The surface this nanobody covers on the ribonuclease P protein component from Alphaproteobacteria consists of an exposed strand edge, a neighbouring helix rich in basic side chains, and nearby loop and N-terminal residues.

Target sequence: MSLPHLKKRKEFLAANKAPYQARPSVVVQCRARNDETDDMRIGFTATKKTGNAVARNRAKRRMREAARALLPQHGRPGHDYVFIARDATKSCDWQGLLDDVKRALIRLSPKV

Starting nanobody: EVQLLESGGGEVQPGGSLRLSCAASGFSVSTSDLSWYRQAPGKQREWVSTINTGGNTFYAESVKGRFTISRDNAKNTLYLQMSSLRAEDTAVYYCAKIDIIYLGDYEIYNYYWGQGTLVTVKP

This is the structural model for those sequences.
Amino acid sequence: MSLPHLKKRKEFLAANKAPYQARPSVVVQCRARNDETDDMRIGFTATKKTGNAVARNRAKRRMREAARALLPQHGRPGHDYVFIARDATKSCDWQGLLDDVKRALIRLSPKV
Amino acid sequence: EVQLLESGGGEVQPGGSLRLSCAASGFSVSTSDLSWYRQAPGKQREWVSTINTGGNTFYAESVKGRFTISRDNAKNTLYLQMSSLRAEDTAVYYCAKIDIIYLGDYEIYNYYWGQGTLVTVKP
Repeated sequence: MSLPHLKKRKEFLAANKAPYQARPSVVVQCRARNDETDDMRIGFTATKKTGNAVARNRAKRRMREAARALLPQHGRPGHDYVFIARDATKSCDWQGLLDDVKRALIRLSPKV
Repeated sequence: EVQLLESGGGEVQPGGSLRLSCAASGFSVSTSDLSWYRQAPGKQREWVSTINTGGNTFYAESVKGRFTISRDNAKNTLYLQMSSLRAEDTAVYYCAKIDIIYLGDYEIYNYYWGQGTLVTVKP
């Protein structure tokens, strides 16, 4: 039996039909919650296609660090974001990952 | 309890300058990422500037070279120095703190906002 809060987090991390941007090193999904709150909810996921547990944990850590660098500037209050690892996420150049995340976030935001 | 109180807004001529202040309580400005946002009438709230815990500063392209974010740790206060003001800078300015709640592969970024201070640049 899972708690309703945990079930909502699991459903949040599952693939859905939210708008997304696919970049060479990362895929970013974004959806408005329209629930009159302004927090952001951020998920990080890596499938077994991207490697073993060590590789997946490294990819998630790298995406988390990139998100923390960029979401305060480029994230939208009241939205959910899911960062999805690709093969390159765990090992690509750090500036390349940051650039991919930044470009994805800008494209997911209609205008500044 | 986290509280943010903006001040320093007002009317100014194009080309003029203002300094906005954000008095913080319930946390230290030195240990938090802090930002300025603004909202013009009928528009979405937009990001203006951030100062991170390491002291690095970031600016929206529309304000680069004209606005400077800073903080005074002793006064626990965030500042936005605005110069070369233009009509399109007219907005209510908000300071913001983002708390991150970690839940493994899931995080929540909670925003704390001030009440805002109005900046009007006369036409």

The binder's CDR3 pairs with the target strand, backbone to backbone, while framework residues lie near the end of the helix. Numbering is sequential along each chain and follows no antibody scheme. All structures and outcomes here come from computation, with nothing measured in an experiment. Each design mutates the best binder so far, called the reference.

## Design 1: position 107

Binder Glu107 forms salt bridges with target Arg64 and Arg68, touches Phe44 and pairs its backbone with Ile42. What does p.Glu107Asp do?

The design ranks far lower than the start and yields no reliable model of the complex. Aspartate keeps the charge but is one carbon shorter, so reach may matter in this sequence context.

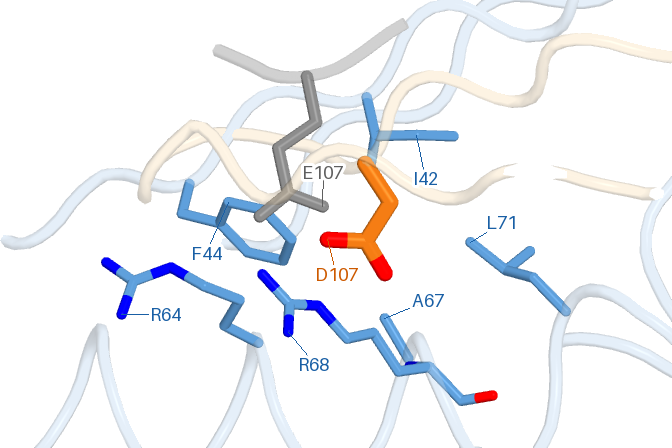
The p.Glu107Asp mutation is laid onto the reference pose, with the old side chain gray, the new one orange, and target residues including Arg64 and Arg68 blue. Throughout, dashed lines are the polar contacts of just the one model drawn; the description keeps to bonds found in a majority of the models.

## Design 2: position 111

How does p.Tyr111Val fare, given that the binder's tyrosine rests against target Asp38, Met40 and Pro77?

Computed binding goes down sharply, and the binder's placement becomes uncertain. A small, branched valine probably cannot span the patch that the ring covers.

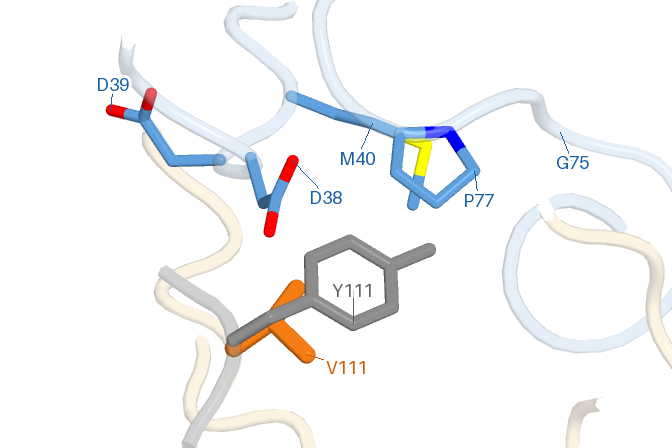
The p.Tyr111Val mutation is shown near target Asp38, Met40 and Pro77.

## Design 3: positions 108 and 109

Binder Ile108 touches target Asp39, while binder Tyr109 pairs with the backbone of target Met40 and lies against Met40, Ile42 and Leu71. What follows from p.Ile108Leu/p.Tyr109Ser?

The pair ranks far worse, with no dependable pose. Serine would leave a hydrophobic patch largely uncovered, a plausible cause, although the two mutations are not separated.

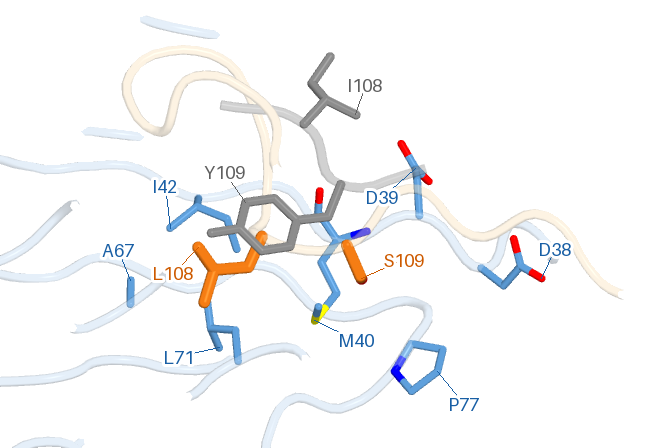
The p.Ile108Leu/p.Tyr109Ser pair is overlaid on the reference pose beside target Asp39, Met40, Ile42 and Leu71.

## Design 4: position 102

The binder's Tyr102 leans on target Arg68 and hydrogen-bonds to it. Where does p.Tyr102Thr rank?

It ranks higher and becomes the reference. Threonine keeps the hydrogen bond without the ring's packing. Binder Tyr109 gains contact with target Pro72 and a hydrogen bond to the Arg68 backbone, while binder Tyr106 loses contact with target Arg41. The smaller residue may let the loop settle better against the helix.

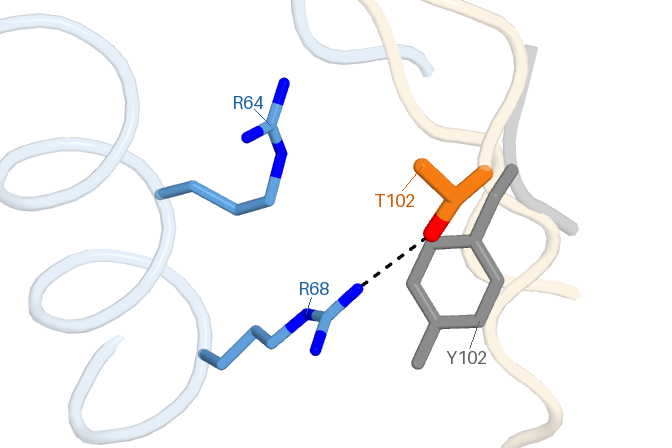
The p.Tyr102Thr mutation appears with target Arg64 and Arg68.

## Design 5: positions 107 and 109

Binder Glu107 bridges target Arg64 and Arg68, and binder Tyr109 now contacts target Met40, Ile42, Arg68, Leu71 and Pro72. What is the effect of p.Glu107Gln/p.Tyr109Arg?

Computed binding goes down steeply, and no trustworthy complex emerges. Removing an acid and adding a base beside the target's arginines is likely unfavorable, as is losing the ring, but neither mutation can be singled out.

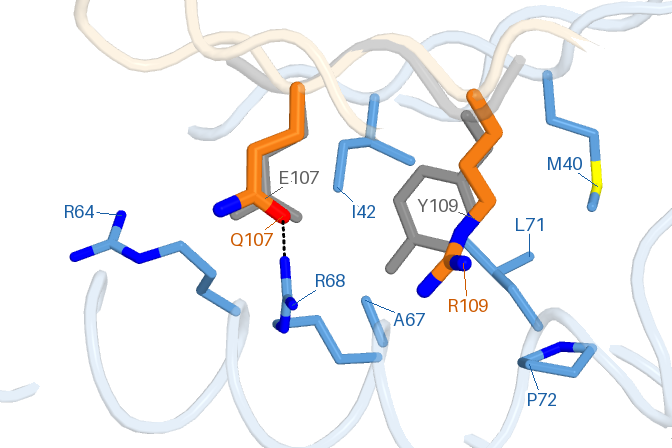
The p.Glu107Gln/p.Tyr109Arg pair is drawn with target Met40, Arg64, Arg68 and Leu71.

## Design 6: position 107

With Thr102 in the binder, Glu107 still meets target Ile42, Phe44, Arg64 and Arg68. How does p.Glu107Asp do in this background?

It again ranks far lower, without a settled pose. Threonine at 102 is evidently not enough to accommodate the shorter acid.

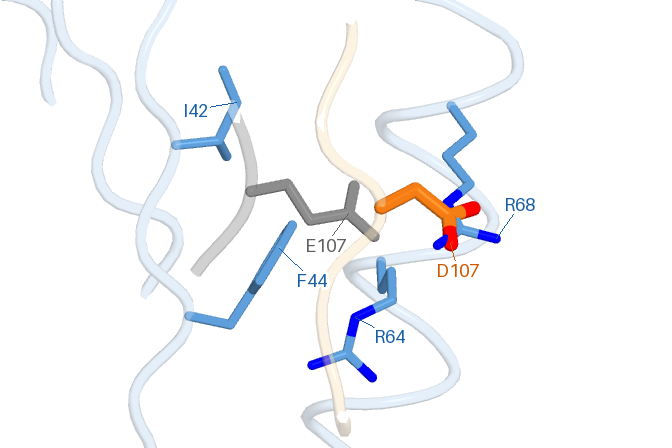
The p.Glu107Asp mutation is superimposed on the reference pose near target Ile42, Phe44, Arg64 and Arg68.

## Design 7: position 108

What happens with p.Ile108Arg, which replaces a binder side chain touching target His5 and Asp39?

The ranking is about the same, and the reference stays. Arginine makes a salt bridge with target Asp39 but also sits near Arg41, so attraction and repulsion may cancel. Binder Tyr106 trades target Arg9 for Leu3, and binder Leu103 loses contact with target Leu6.

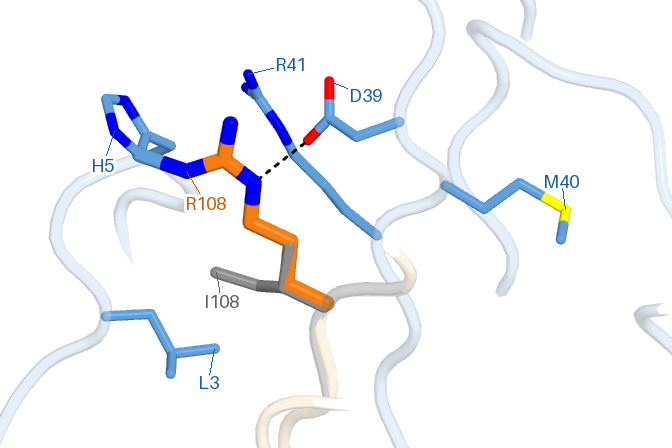
The p.Ile108Arg mutation is shown among target His5, Asp39 and Arg41.

## Design 8: position 109

Binder Tyr109 lies between the target's strand, at Met40 and Ile42, and its helix, at Arg68, Leu71 and Pro72. How does p.Tyr109Ile compare?

It ranks far worse, and the binder cannot be placed with confidence. Hydrophobic character alone seems insufficient here, perhaps because the site needs the length and flat face of a ring.

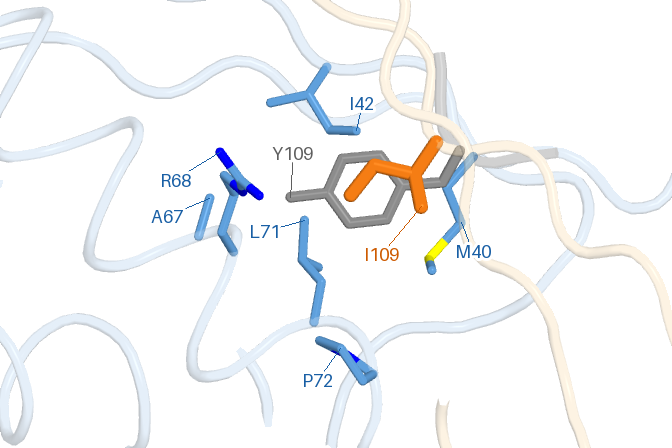
The p.Tyr109Ile mutation appears with target Met40, Ile42, Arg68, Leu71 and Pro72.

## Design 9: positions 107 and 110

Binder Glu107 pairs with target Arg64 and Arg68, and binder Asn110 touches target Met1. What comes of p.Glu107Asp/p.Asn110Val?

Computed binding goes up, and both mutations enter the reference. Asp107 keeps both salt bridges, the backbone pairing and the contact with target Phe44, and adds packing against Ile42. Val110 still touches target Met1, while binder Tyr37 loses its hydrogen bond to the backbone of target Pro72.

Aspartate alone ranks far lower on the same background, so its effect depends on position 110. Valine favors extended backbones and may steady the paired strand, but it is not tested alone, and its contacts do not explain the reversal.

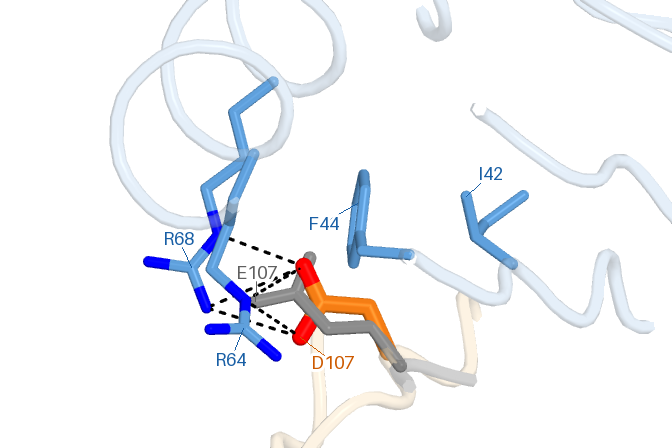
The p.Glu107Asp mutation is drawn with target Ile42, Phe44, Arg64 and Arg68.

## Design 10: position 98

The binder's Ile98 sits against target Pro72. What does p.Ile98Leu change?

Computed binding holds about level, so the reference keeps isoleucine. Leucine touches the same proline, suggesting that either branching pattern suits this contact.

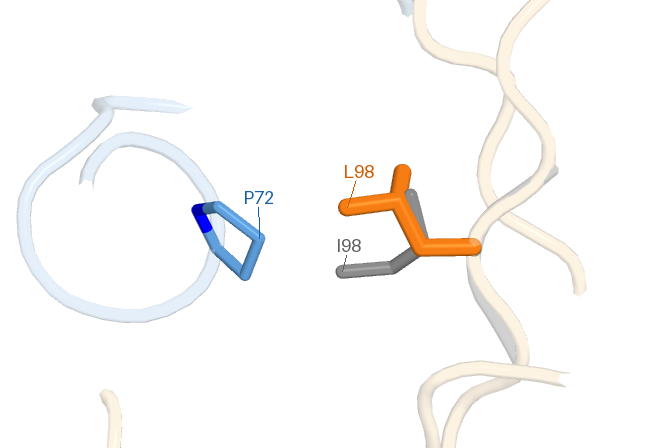
The p.Ile98Leu mutation is shown beside target Pro72.

## Design 11: position 109

How does p.Tyr109Phe rank, taking the hydroxyl off the binder ring that contacts target Met40, Ile42, Arg68, Leu71 and Pro72?

It ranks lower, and tyrosine stays. Phenylalanine preserves all that packing and the backbone pairing, so the contacts leave the drop unexplained. The hydroxyl may offer a weak polar interaction, since Tyr109 bonds to the backbone of target Arg68 in an earlier reference.

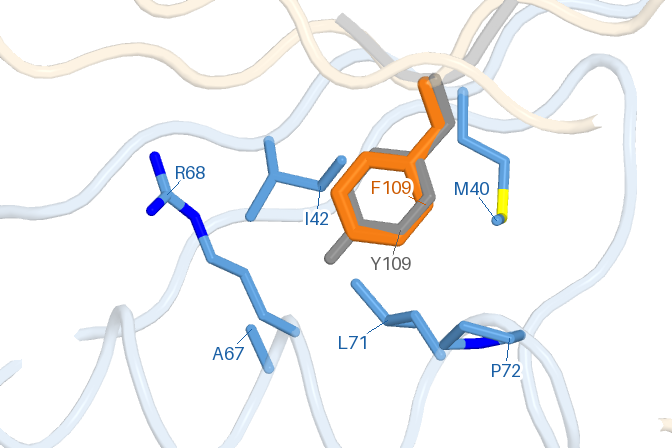
The p.Tyr109Phe mutation appears among target Met40, Ile42, Arg68 and Leu71.

## Design 12: position 106

Binder Tyr106 lies against target Phe12 and Gly43. What is the result of p.Tyr106Val?

The design ranks far worse and has no well-defined bound arrangement. Valine is probably too short to replace a ring that reaches both the target's strand and its N-terminal helix.

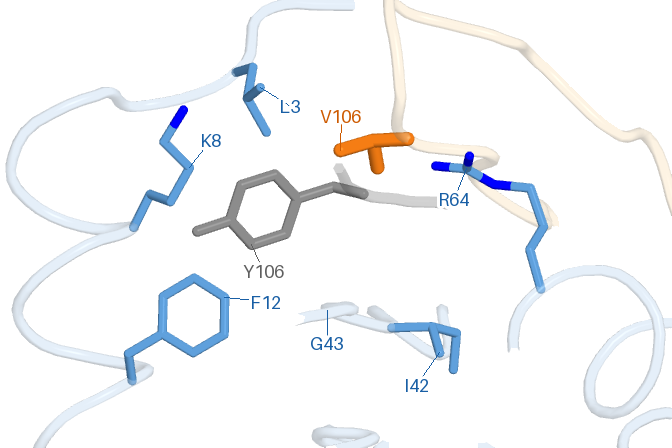
The p.Tyr106Val mutation is laid onto the reference pose near target Phe12, Ile42 and Gly43.

## Design 13: positions 107 and 111

Binder Asp107 engages target Arg64 and Arg68, and binder Tyr111 covers target Asp38, Met40 and Pro77. Where does p.Asp107Gly/p.Tyr111Glu stand?

Computed binding goes down heavily, leaving no credible pose. Glycine cannot form the salt bridges, and glutamate would put a negative charge in place of a ring near target Asp38. Either or both could be responsible.

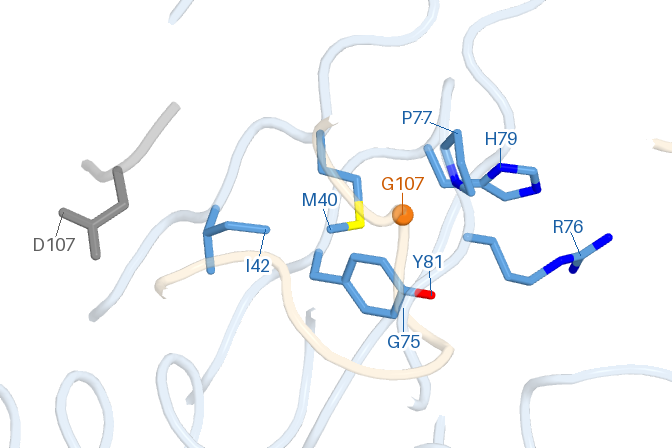
The variant carrying p.Asp107Gly is overlaid on the reference pose, with target Met40, Ile42 and Pro77 drawn.

## Design 14: position 33

Asp33, in the binder's CDR1, has no lasting contact with the target. What does p.Asp33Leu do?

This design ranks far higher and becomes the reference. Leucine settles against target Pro72, while binder Ile108 loses contact with target Asp39. The gain likely comes from covering the proline's nonpolar ring, and perhaps from removing a charge at the edge of the interface.

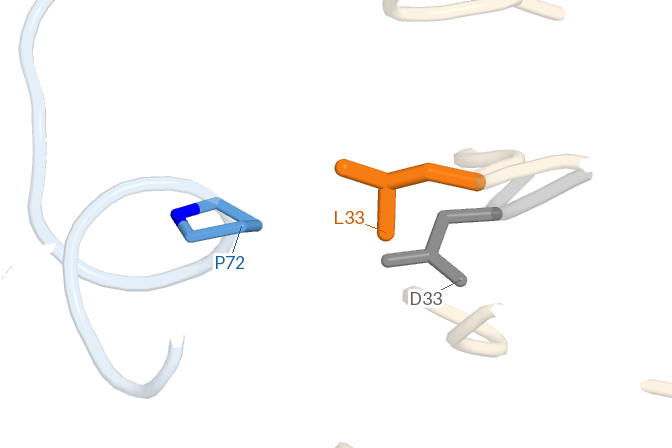
The p.Asp33Leu mutation is shown with target Pro72.

## Design 15: positions 110 and 111

Binder Val110 only grazes target Asp39, while binder Tyr111 rests on target Asp38, Met40 and Pro77. How does p.Val110His/p.Tyr111Lys fare?

It ranks far lower. Histidine touches and hydrogen-bonds to target Asp39, but lysine finds no stable partner. Binder Leu33, Tyr37 and Phe58 also lose their respective contacts with target Pro72, Pro77 and Gln73. Losing the ring may loosen this whole side, consistent with design 2, though histidine could contribute.

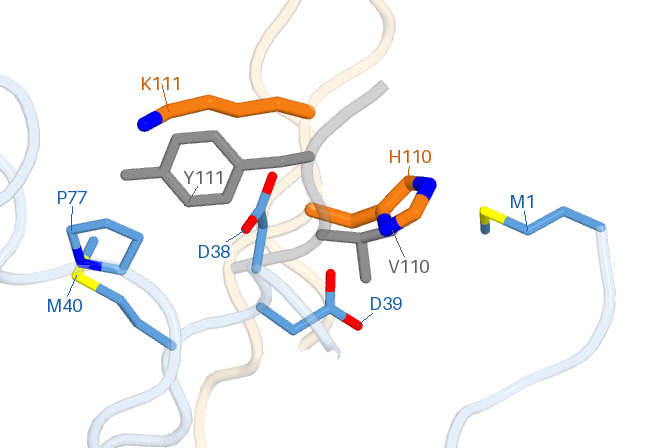
The p.Val110His/p.Tyr111Lys pair appears with target Asp38, Asp39, Met40 and Pro77.

## Design 16: position 58

What follows from p.Phe58Arg, at a binder CDR2 position whose ring lies against target Gln73?

Computed binding goes down by a wide margin. Arginine merely brushes target Ala69 and Gln73. A flexible, charged chain seems a poor substitute for a flat packing surface, particularly beside a basic helix.

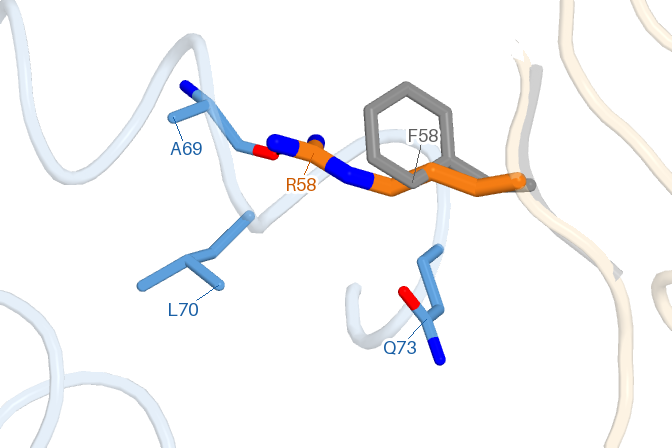
The p.Phe58Arg mutation is drawn near target Ala69, Leu70 and Gln73.

## Design 17: position 108

In the current reference, binder Ile108 touches target Arg41. How does p.Ile108Val compare?

The ranking is essentially unchanged, and isoleucine is retained. Valine contacts target Pro4 instead. Together with the arginine variant, this suggests a tolerant position with no fixed partner.

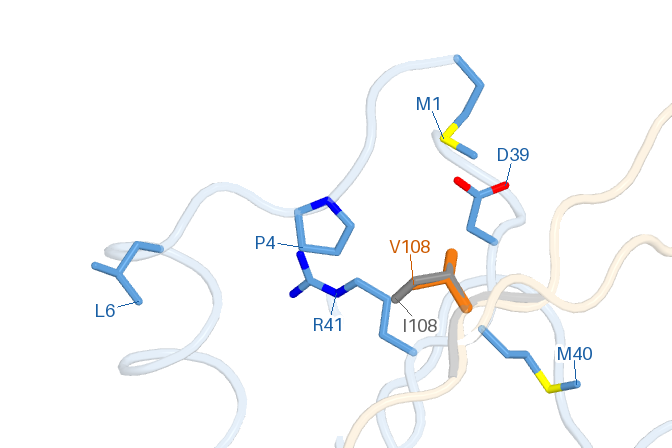
The p.Ile108Val mutation is shown with target Pro4, Asp39 and Arg41.

## Design 18: positions 109 and 110

Binder Tyr109 spans target Met40, Ile42, Arg68, Leu71 and Pro72, and binder Val110 skims target Asp39. What is the effect of p.Tyr109Ile/p.Val110Lys?

The pair ranks far worse. Isoleucine keeps the backbone pairing and touches target Met40, Ile42 and Leu71, but misses Arg68 and Pro72. Lysine lies against target Asp39. Among other shifts, binder Tyr37 exchanges packing against target Pro77 for a hydrogen bond to the Pro72 backbone, and binder Tyr106 leaves target Gly43. Reduced reach at 109 is a likely cause, given design 8, although lysine's share is unknown.

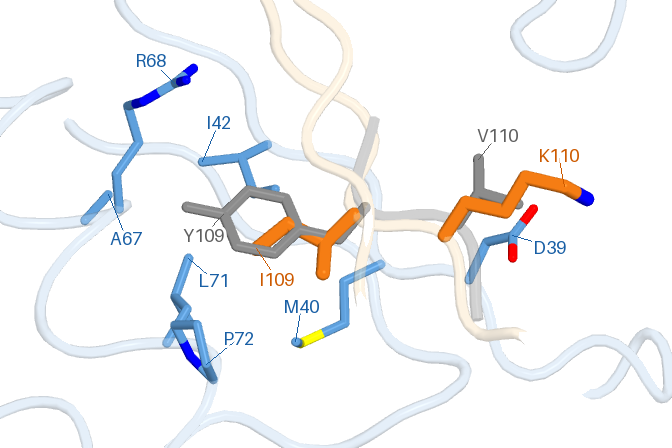
The p.Tyr109Ile/p.Val110Lys pair appears with target Asp39, Met40, Ile42, Arg68 and Pro72.

## What does this target want from a binder?

The best overall is design 14, which carries p.Asp33Leu/p.Tyr102Thr/p.Glu107Asp/p.Asn110Val. It ranks far higher than the start, and its interface is predicted with confidence.

Final nanobody: EVQLLESGGGEVQPGGSLRLSCAASGFSVSTSLLSWYRQAPGKQREWVSTINTGGNTFYAESVKGRFTISRDNAKNTLYLQMSSLRAEDTAVYYCAKIDIITLGDYDIYVYYWGQGTLVTVKP

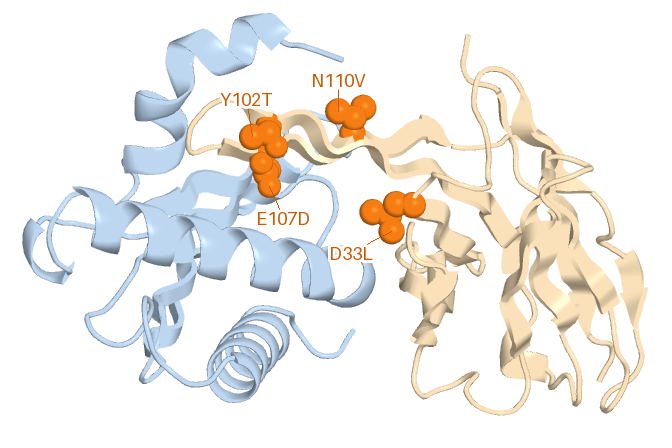
The whole final complex shows the target in pale blue and the binder in pale orange, with side chains that differ from the start as orange spheres.

The predictions favor a CDR3 that extends the target's sheet, with binder positions 105, 107 and 109 pairing to the backbones of target Phe44, Ile42 and Met40. Acidic side chains meet the basic helix: binder Asp105 faces target Lys60, and the acid at 107 faces target Arg64 and Arg68. Glutamate serves at 107 alongside Asn110, whereas aspartate is favored only together with Val110.

The models also favor tyrosines at binder positions 106, 109 and 111. These cover, respectively, target Phe12, the hydrophobic patch of Met40, Ile42 and Leu71, and the loop surface around Pro77. At 109, even phenylalanine ranks lower. Around this core, the preferred binder residues are a small hydrogen-bonding threonine at 102 beside target Arg68, a nonpolar leucine at 33 on target Pro72, and an aromatic phenylalanine at 58 against target Gln73.

Binder positions 98 and 108 tolerate the substitutions tried. The predictions argue against replacing those three tyrosines with small or charged residues, putting arginine at 58, or removing the acid at 107, though that removal is tested only alongside other mutations.